# Nanobody variants against a Bacteroidota nucleotidyltransferase domain

The nanobody covers a surface where a helix bearing an exposed tryptophan lies beside a largely hydrophobic strand, with polar and charged residues around the rim. The target is a polymerase beta nucleotidyltransferase domain-containing protein from Bacteroidota.

Target sequence: MIHRSLQKYLPQMISLFKKHKVKNAYVFGSAVTGNFNEKSDVDFLVNLNEGLDPVDAGEHLWDLADELEELLNRKIDLLTERSLKNPFFIKELSETKVVIYG

Starting nanobody: EVQLVESGGGLVKPGGSLRLSCAASGFTIDDYVMAWFRQAPGKEREFVSAIHSDGFLVYARSVKGRFTISRDNAKNSLYLQMNSLRAEDTAVYYCAALLSFRGSGNTENYQYWGQGTLVTVSS

Backbone model:
């Protein structure tokens, strides 16, 4: 379950995910492990719909990250599953990530 | 030690083309978001283009359609093909890297920077 302070933004976050062709989205890191505060970054893992042109996909991710930062008024990190290469990190993510969309 | 070394800058006439290179050492570029920034005299460093580790591409509006970012993982090198150059493209061009995609041209997000290569577009 994501931190309560983020839950109130969930409808607006879902609207942004739909706008930017997100297939599914997760939160991980401090926002789900309990060490979260007003200054913490929010870590997102997203997957876009299949078949997007690489430039269109890049622009969606760029705009999504900016819009999430504006919505939440804090820094965020945005990763895609396709960009993950470290098997230890992938394993930790699979054990701790929380679905928020899709 | 991590090092980014840009090359390929020079003097070119408006409408001309240049290809910039960035040779990386000390890390594998396909694990990072790789980007080009530029800085004109008296101005702040501004975002030009990025290539995400999964191959997604971003271009600043001012260069979209004229510049092409690419990488060669075998040579551990990043490239910027610049076509239809204009006087306002005159700047020092920097190669940069960051571990995660933040979707921003904010220079504070980038962990590694090159020393830059000068591009002058002049008639």
């Amino acid at each position: 379950m994501i931190h309560r302070s983020l839950q109130k933004y969930l409808p607006q976050m879902i609207s942004l995910f739909k706008k930017h062709k997100v297939k599914n989205a997760y939160v991980f890191g401090s926002a789900v492990t309990g060490n979260f505060n007003e200054k913490s970054d929010v870590d997102f893992l997203v997957n876009l719909n299949e078949g997007l042109d690489p430039v269109d996909a890049g622009e969606h991710l760029w705009d999504l990250a900016d819009e999430l930062e504006e919505l939440l008024n804090r820094k965020i990190d945005l990763l895609t599953e396709r960009s993950l290469k470290n098997p230890f990190f992938i394993k930790e993510l699979s054990e701790t990530k929380v679905v928020i969309y899709g | 030690e991590v090092q980014l070394v840009e090359s390929g800058g020079g003097l070119v006439k408006p409408g001309g083309s240049l290809r910039l290179s960035c040779a990386a050492s000390g890390f594998t570029i396909d694990d990072y978001v790789m980007a080009w920034f530029r800085q004109a005299p008296g101005k702040e460093r501004e975002f030009v283009s990025a290539i995400h580790s999964d191959g997604f591409l971003v271009y600043a509006r001012s260069v979209k359609g004229r510049f092409t970012i690419s990488r060669d993982n075998a040579k551990n090198s990043l490239y910027l093909q610049m076509n239809s150059l204009r006087a306002e493209d005159t700047a020092v061009y920097y190669c940069a890297a960051l571990l995660s995609f933040r979707g921003s041209g904010n220079t504070e997000n980038y962990q590694y920077w090159g020393q830059g290569t000068l591009v002058t577009v002049s008639s």

All structures and effects on binding here are computed predictions, not measurements. Numbering is sequential along each chain, and residues belong to the nanobody unless marked as the target's.

## Leu57Ile and Val58Phe

Both mutations enter CDR2, where Leu57 makes a backbone hydrogen bond to target Pro54 and rests on target Val55, and Val58 lies against target Gly58 and Trp62. The variant is predicted to bind more weakly, so the starting design remains the running best. No reliable pose emerges, leaving the cause open.

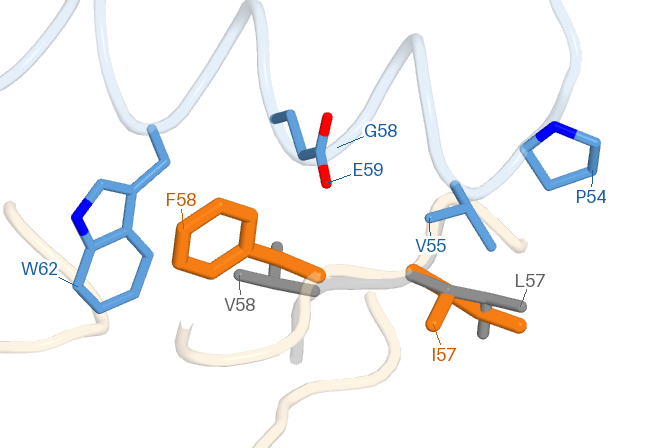
Leu57Ile and Val58Phe, with old side chains gray, new ones orange, and target Pro54, Val55, Gly58 and Trp62 blue. These views use one predicted model apiece and draw its polar contacts as dashes; the discussion ignores those that don't recur across predictions.

## His52Leu, Phe56Ile and Ser104Val

In CDR2, His52 has no steady partner and Phe56 contacts target Leu48, Ala57 and Leu61. In CDR3, Ser104 grazes target Trp62 and Asp66. The predicted effect is positive, and all three mutations carry forward.

Leu52 just reaches target Leu61, Ile56 retains target Ala57 and Leu61, and Val104 settles against target Trp62. Aliphatic side chains plausibly suit this nonpolar helix face, though no single mutation can take the credit.

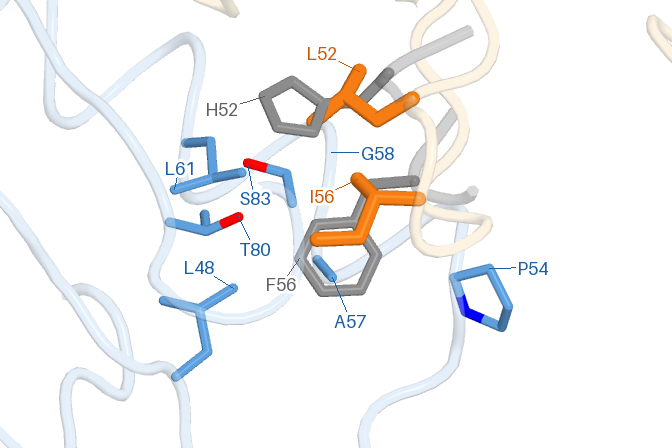
Phe56Ile and His52Leu near target Leu48, Ala57, Leu61 and Thr80.

## Ser100Asp and Phe101Arg

Two charges enter CDR3, where Ser100 brushes target Leu79 and Phe101 sits against target Leu61 and Leu78. The pair is predicted to be severely damaging and is dropped. The variant cannot be placed reliably; charged groups probably fit poorly among these leucines.

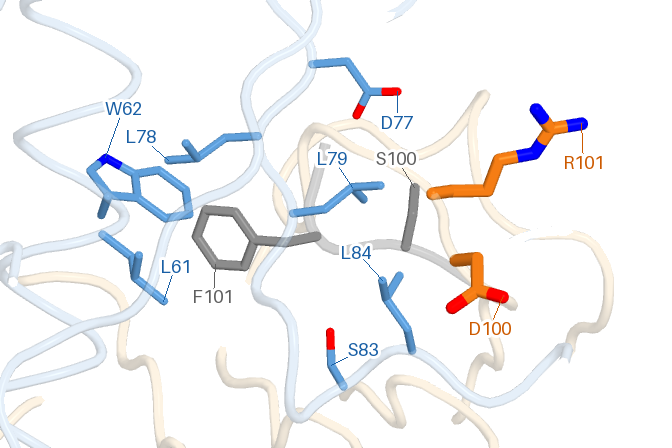
Ser100Asp and Phe101Arg laid onto the earlier pose, near target Leu61, Leu78 and Leu79.

## Val58Phe and Ser100Leu

Larger hydrophobic residues replace Val58, which contacts target Gly58 and Trp62, and Ser100, which skims target Leu79. This variant is predicted to bind more tightly and becomes the running best.

Phe58 spans target Gly58, Leu61 and Trp62, while Leu100 still meets target Leu79 only lightly. Glycine leaves room on a helix surface, and the ring may fill it, although the two mutations are not separated.

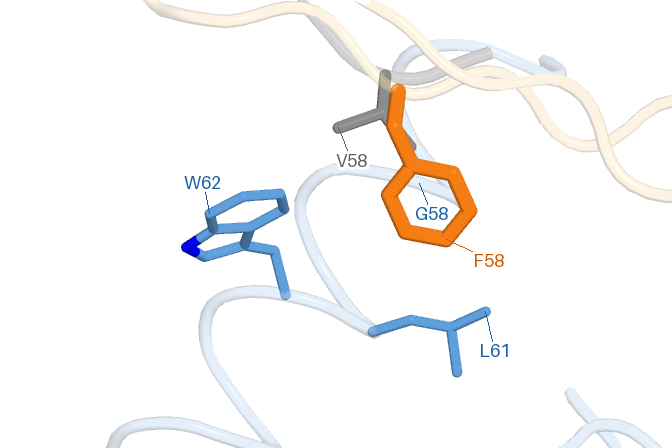
Val58Phe beside target Gly58, Leu61 and Trp62.

## Leu52Gln and Leu99Glu

Leu52 has only marginal contact with target Leu61 and Thr80, and Leu99 in CDR3 has no steady contact. Together the mutations are predicted to boost binding, and both are kept.

Gln52 hydrogen-bonds to target Thr80, Glu99 finds no partner, and Phe58 loses its packing against target Trp62. An amide may suit the threonine hydroxyl better than leucine does, but an indirect contribution from Glu99 remains possible.

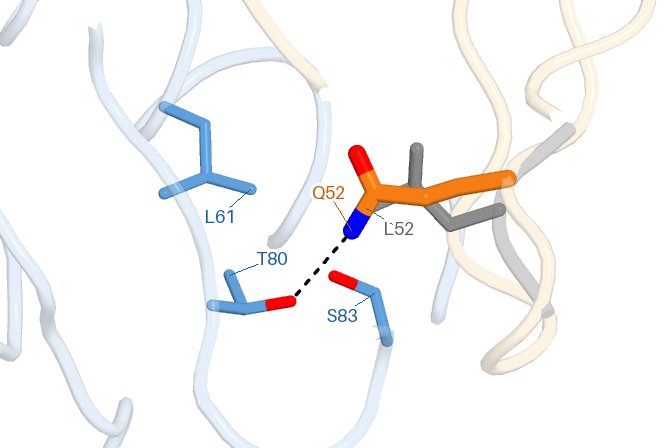
Leu52Gln with target Leu61, Thr80 and Ser83.

## Leu57Ala, Leu100Asn and Phe101Thr

Leu57 now covers target Pro54 and Val55, while Leu100 leans on target Leu79 and Phe101 grazes it. The predicted effect is strongly negative, and the running best stands.

Ala57 keeps only the backbone hydrogen bond, Asn100 disengages, and Thr101 skims the target strand. A salt bridge from Glu108 to target Lys75 also disappears. Lost hydrophobic packing in two loops is a likely cause.

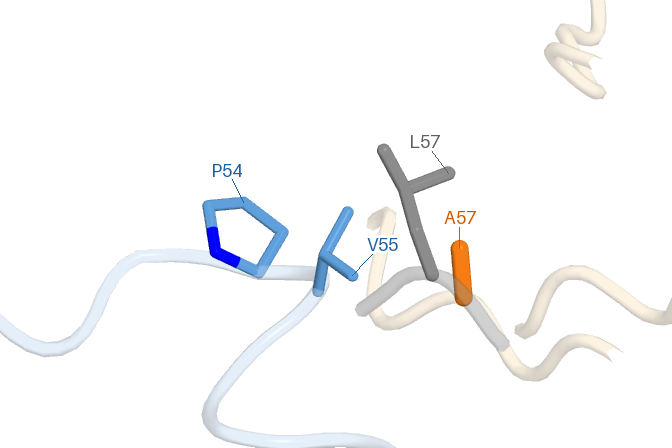
Leu57Ala beside target Pro54 and Val55.

## Gln52Arg, Leu57Ile and Phe101Asn

Gln52 bonds to target Thr80, Leu57 covers target Pro54 and Val55, and Phe101 brushes target Leu79. Replacing them is predicted to diminish binding, so the variant is set aside.

Arg52 and Ile57 preserve the old contacts. Asn101 bonds to the backbone of target Ser83, while Ser53 and Asp54 lose their hold on that residue and the Glu108 salt bridge breaks. The new bond may not repay these losses.

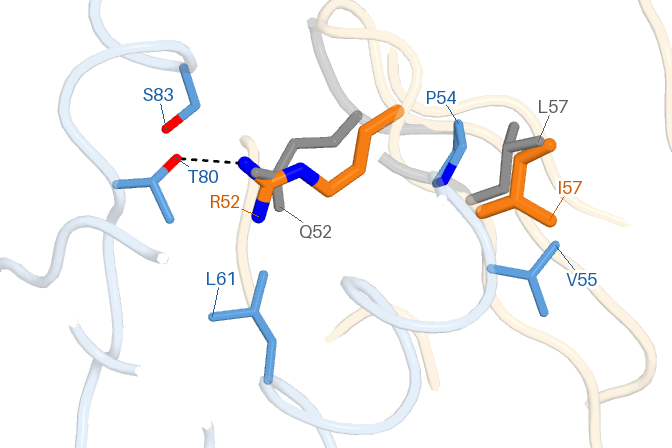
Leu57Ile and Gln52Arg near target Pro54, Val55 and Thr80.

## Val33Asn and Arg102Gly

Val33 in CDR1 has no steady contact, whereas Arg102 in CDR3 forms a salt bridge with target Asp77. The pair is predicted to be tolerated, without gain, and is not adopted.

Asn33 stays unengaged, and Gly102 only grazes target Asp77 and Leu79. Both the Arg102 and Glu108 salt bridges vanish, suggesting that they contribute little net stability.

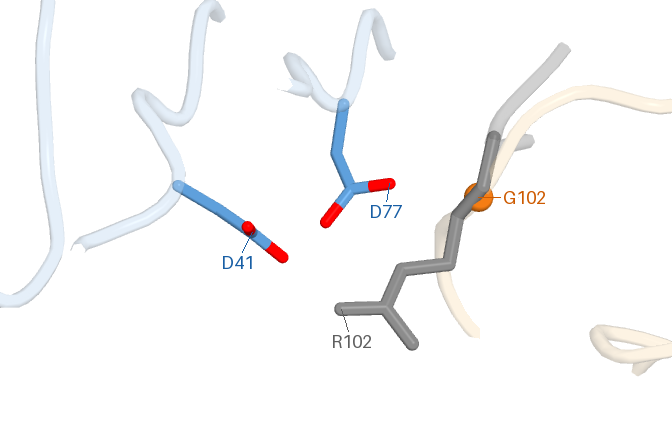
Arg102Gly with target Asp41 and Asp77.

## Ser53Thr, Asp54Phe and Arg102Leu

In CDR2, Ser53 bonds to the backbone of target Ser83, and Asp54 bonds to target Thr80 while touching target Arg82 and Ser83. Arg102 pairs with target Asp77. The variant is predicted to bind far more weakly and is discarded.

Thr53 and Phe54 stay near target Arg82 and Ser83 but make neither hydrogen bond, and Leu102 moves onto target Leu79. Since losing Arg102 is tolerated in the preceding variant, the CDR2 bonds are the likelier explanation.

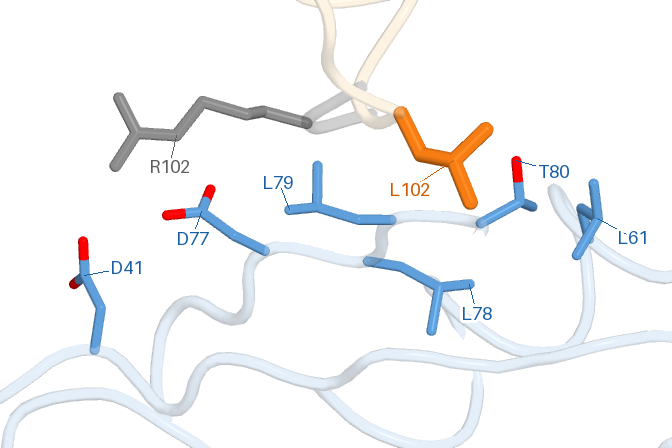
Arg102Leu near target Asp77, Leu78 and Leu79.

## Gln52Leu and Leu57Ile

Gln52, the partner of target Thr80, reverts to leucine, and Leu57, over target Pro54 and Val55, becomes isoleucine. The predicted effect is negative, and neither is kept.

Ile57 retains its contacts, but Leu52 cannot hydrogen-bond through its side chain, and the Glu108 salt bridge is lost. This supports a preference for glutamine at position 52 without isolating it.

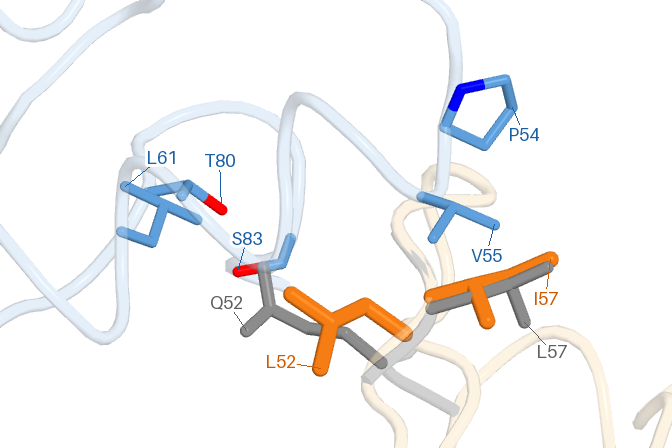
Leu57Ile and Gln52Leu near target Pro54, Val55 and Thr80.

## Gln52Asp, Ser53Thr and Asp54Pro

These mutations replace the three CDR2 residues that hydrogen-bond to target Thr80 and Ser83. They are predicted to be damaging, leaving the running best unchanged.

Thr53 keeps the bond to target Ser83 and reaches target Lys85, and Pro54 rests against target Arg82 and Ser83. Neither Asp52 nor Pro54 bonds to target Thr80, which probably accounts for the decline.

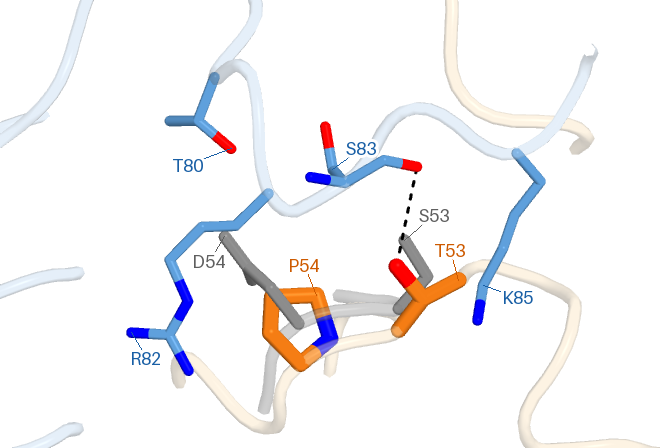
Asp54Pro and Ser53Thr with target Thr80, Arg82, Ser83 and Lys85.

## Asp30Gln and Gly55Val

Asp30 in CDR1 now only brushes target Lys85, and Gly55 in CDR2 just reaches target Pro54. The variant is predicted to bind more weakly and is dropped.

Both new residues make only faint contacts, while Ser53 and Asp54 lose their hydrogen bonds to the target. Glycine may allow a loop shape that valine cannot adopt.

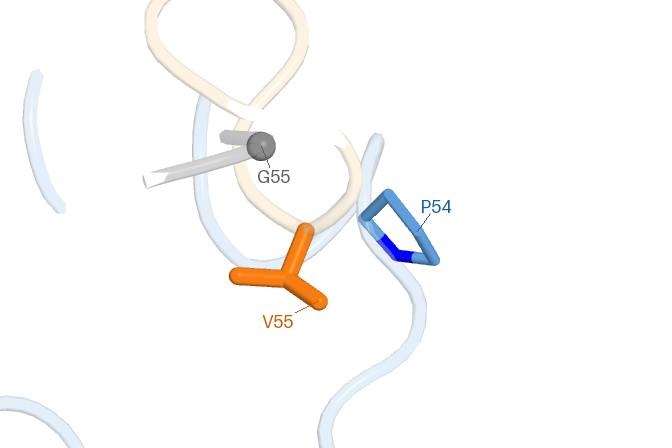
Gly55Val beside target Pro54, with the old binder laid onto the new pose.

## Leu57Ile, Phe101His and Gly105Asp

Leu57 covers target Pro54 and Val55; in CDR3, Phe101 skims target Leu79 and Gly105 skims target Trp62. Predicted binding is essentially unchanged, so the running best stays.

Ile57 keeps the same partners, His101 meets target Ser83, and both Asp105 and Phe58 lie against target Trp62. The Glu108 salt bridge is lost, and small gains and losses may cancel.

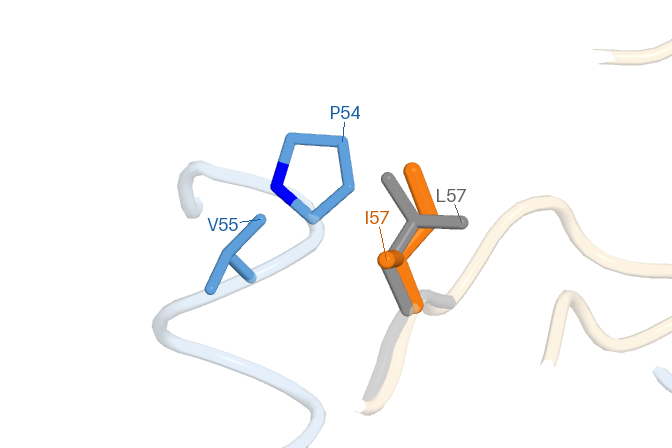
Leu57Ile beside target Pro54 and Val55.

## Phe101Tyr and Val104Trp

Larger aromatics replace Phe101, at the edge of target Leu79, and Val104, against target Trp62. The predicted effect is neutral, and neither carries forward. Tyr101 engages target Leu79 more fully and Trp104 stays on target Trp62, so extra bulk apparently fits but adds little.

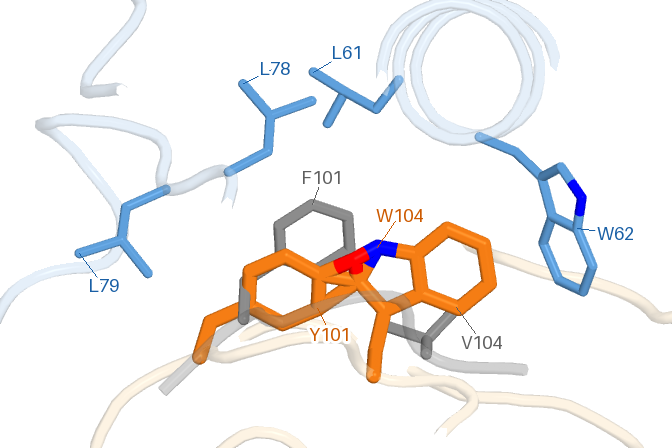
Phe101Tyr and Val104Trp near target Leu61, Trp62, Leu78 and Leu79.

## Leu57Arg, Tyr59Trp and Phe101Met

Leu57 and its CDR2 neighbour Tyr59 share target Val55, with Leu57 also on target Pro54, and Phe101 grazes target Leu79. The mutations are predicted to diminish binding sharply and are rejected.

There is no dependable pose to inspect. Arginine on a nonpolar patch is one suspect, but the other mutations may contribute.

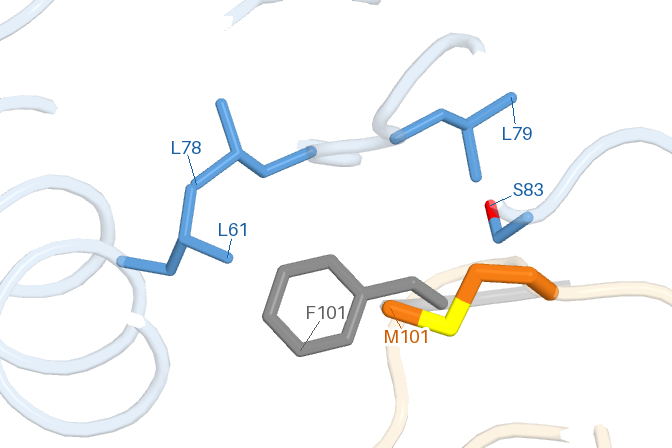
Phe101Met near target Leu61, Leu78, Leu79 and Ser83.

## Val33Asn and Gly105Pro

Val33 lacks a steady partner, and Gly105 lightly touches target Trp62. The pair is predicted to be advantageous and joins the running best.

Pro105 sits against target Trp62 and Phe58 regains that residue, although the Glu108 salt bridge goes. Proline may both cover the indole ring and stiffen CDR3. Asn33 has no steady contact, but an indirect role is not excluded.

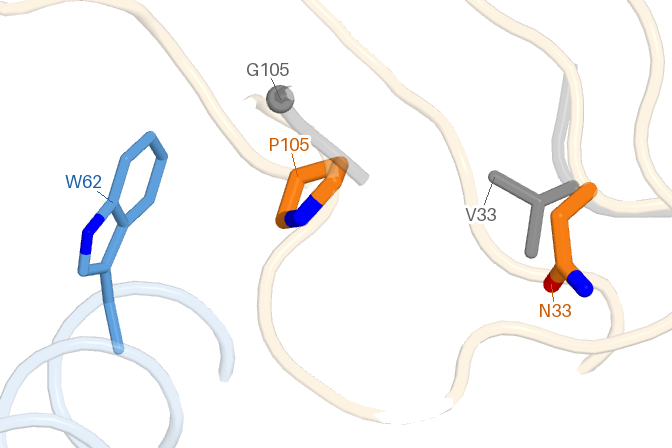
Gly105Pro and Val33Asn with target Trp62, the old binder laid onto the new pose.

## The final design

The best design overall carries Val33Asn, His52Gln, Phe56Ile, Val58Phe, Leu99Glu, Ser100Leu, Ser104Val and Gly105Pro. It is predicted to bind far more tightly than the start, with a confidently modelled interface.

Final sequence: EVQLVESGGGLVKPGGSLRLSCAASGFTIDDYNMAWFRQAPGKEREFVSAIQSDGILFYARSVKGRFTISRDNAKNSLYLQMNSLRAEDTAVYYCAALELFRGVPNTENYQYWGQGTLVTVSS

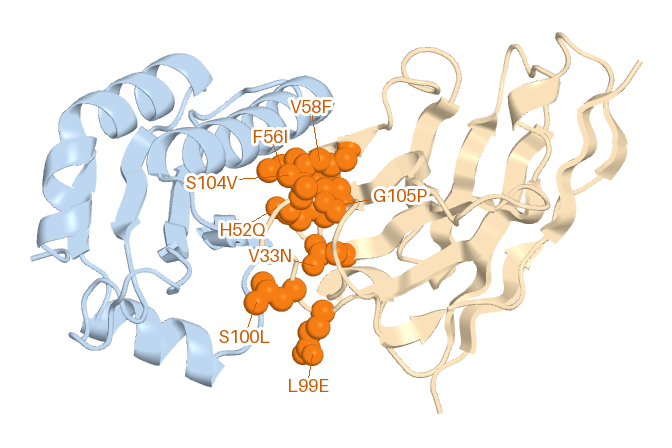
The final complex, with the target pale blue, the binder pale orange and side chains that differ from the start as orange spheres.

## What this target wants

The predictions favor hydrophobic coverage of the target helix: Ile56 on target Ala57 and Leu61, Leu57 and Tyr59 on target Val55, and Phe58 over target Gly58. Framework Phe47 joins Phe58, Val104, Pro105 and Asn106 around target Trp62. Nearby, Leu100 covers target Leu79 and Phe89.

At target Thr80 and Ser83, they favor hydrogen bonds from Gln52, Ser53 and Asp54, probably supported by Gly55. Salt bridges link Lys64 to target Glu59 and Arg102 to target Asp77, though the latter appears dispensable. Position 101 accepts several aromatic rings.

Mutations come in groups here, so the cautions are inferences. The predictions argue against shrinking or charging position 57, placing charged or small polar residues at both 100 and 101, and disrupting the CDR2 hydrogen bonds to target Thr80 and Ser83.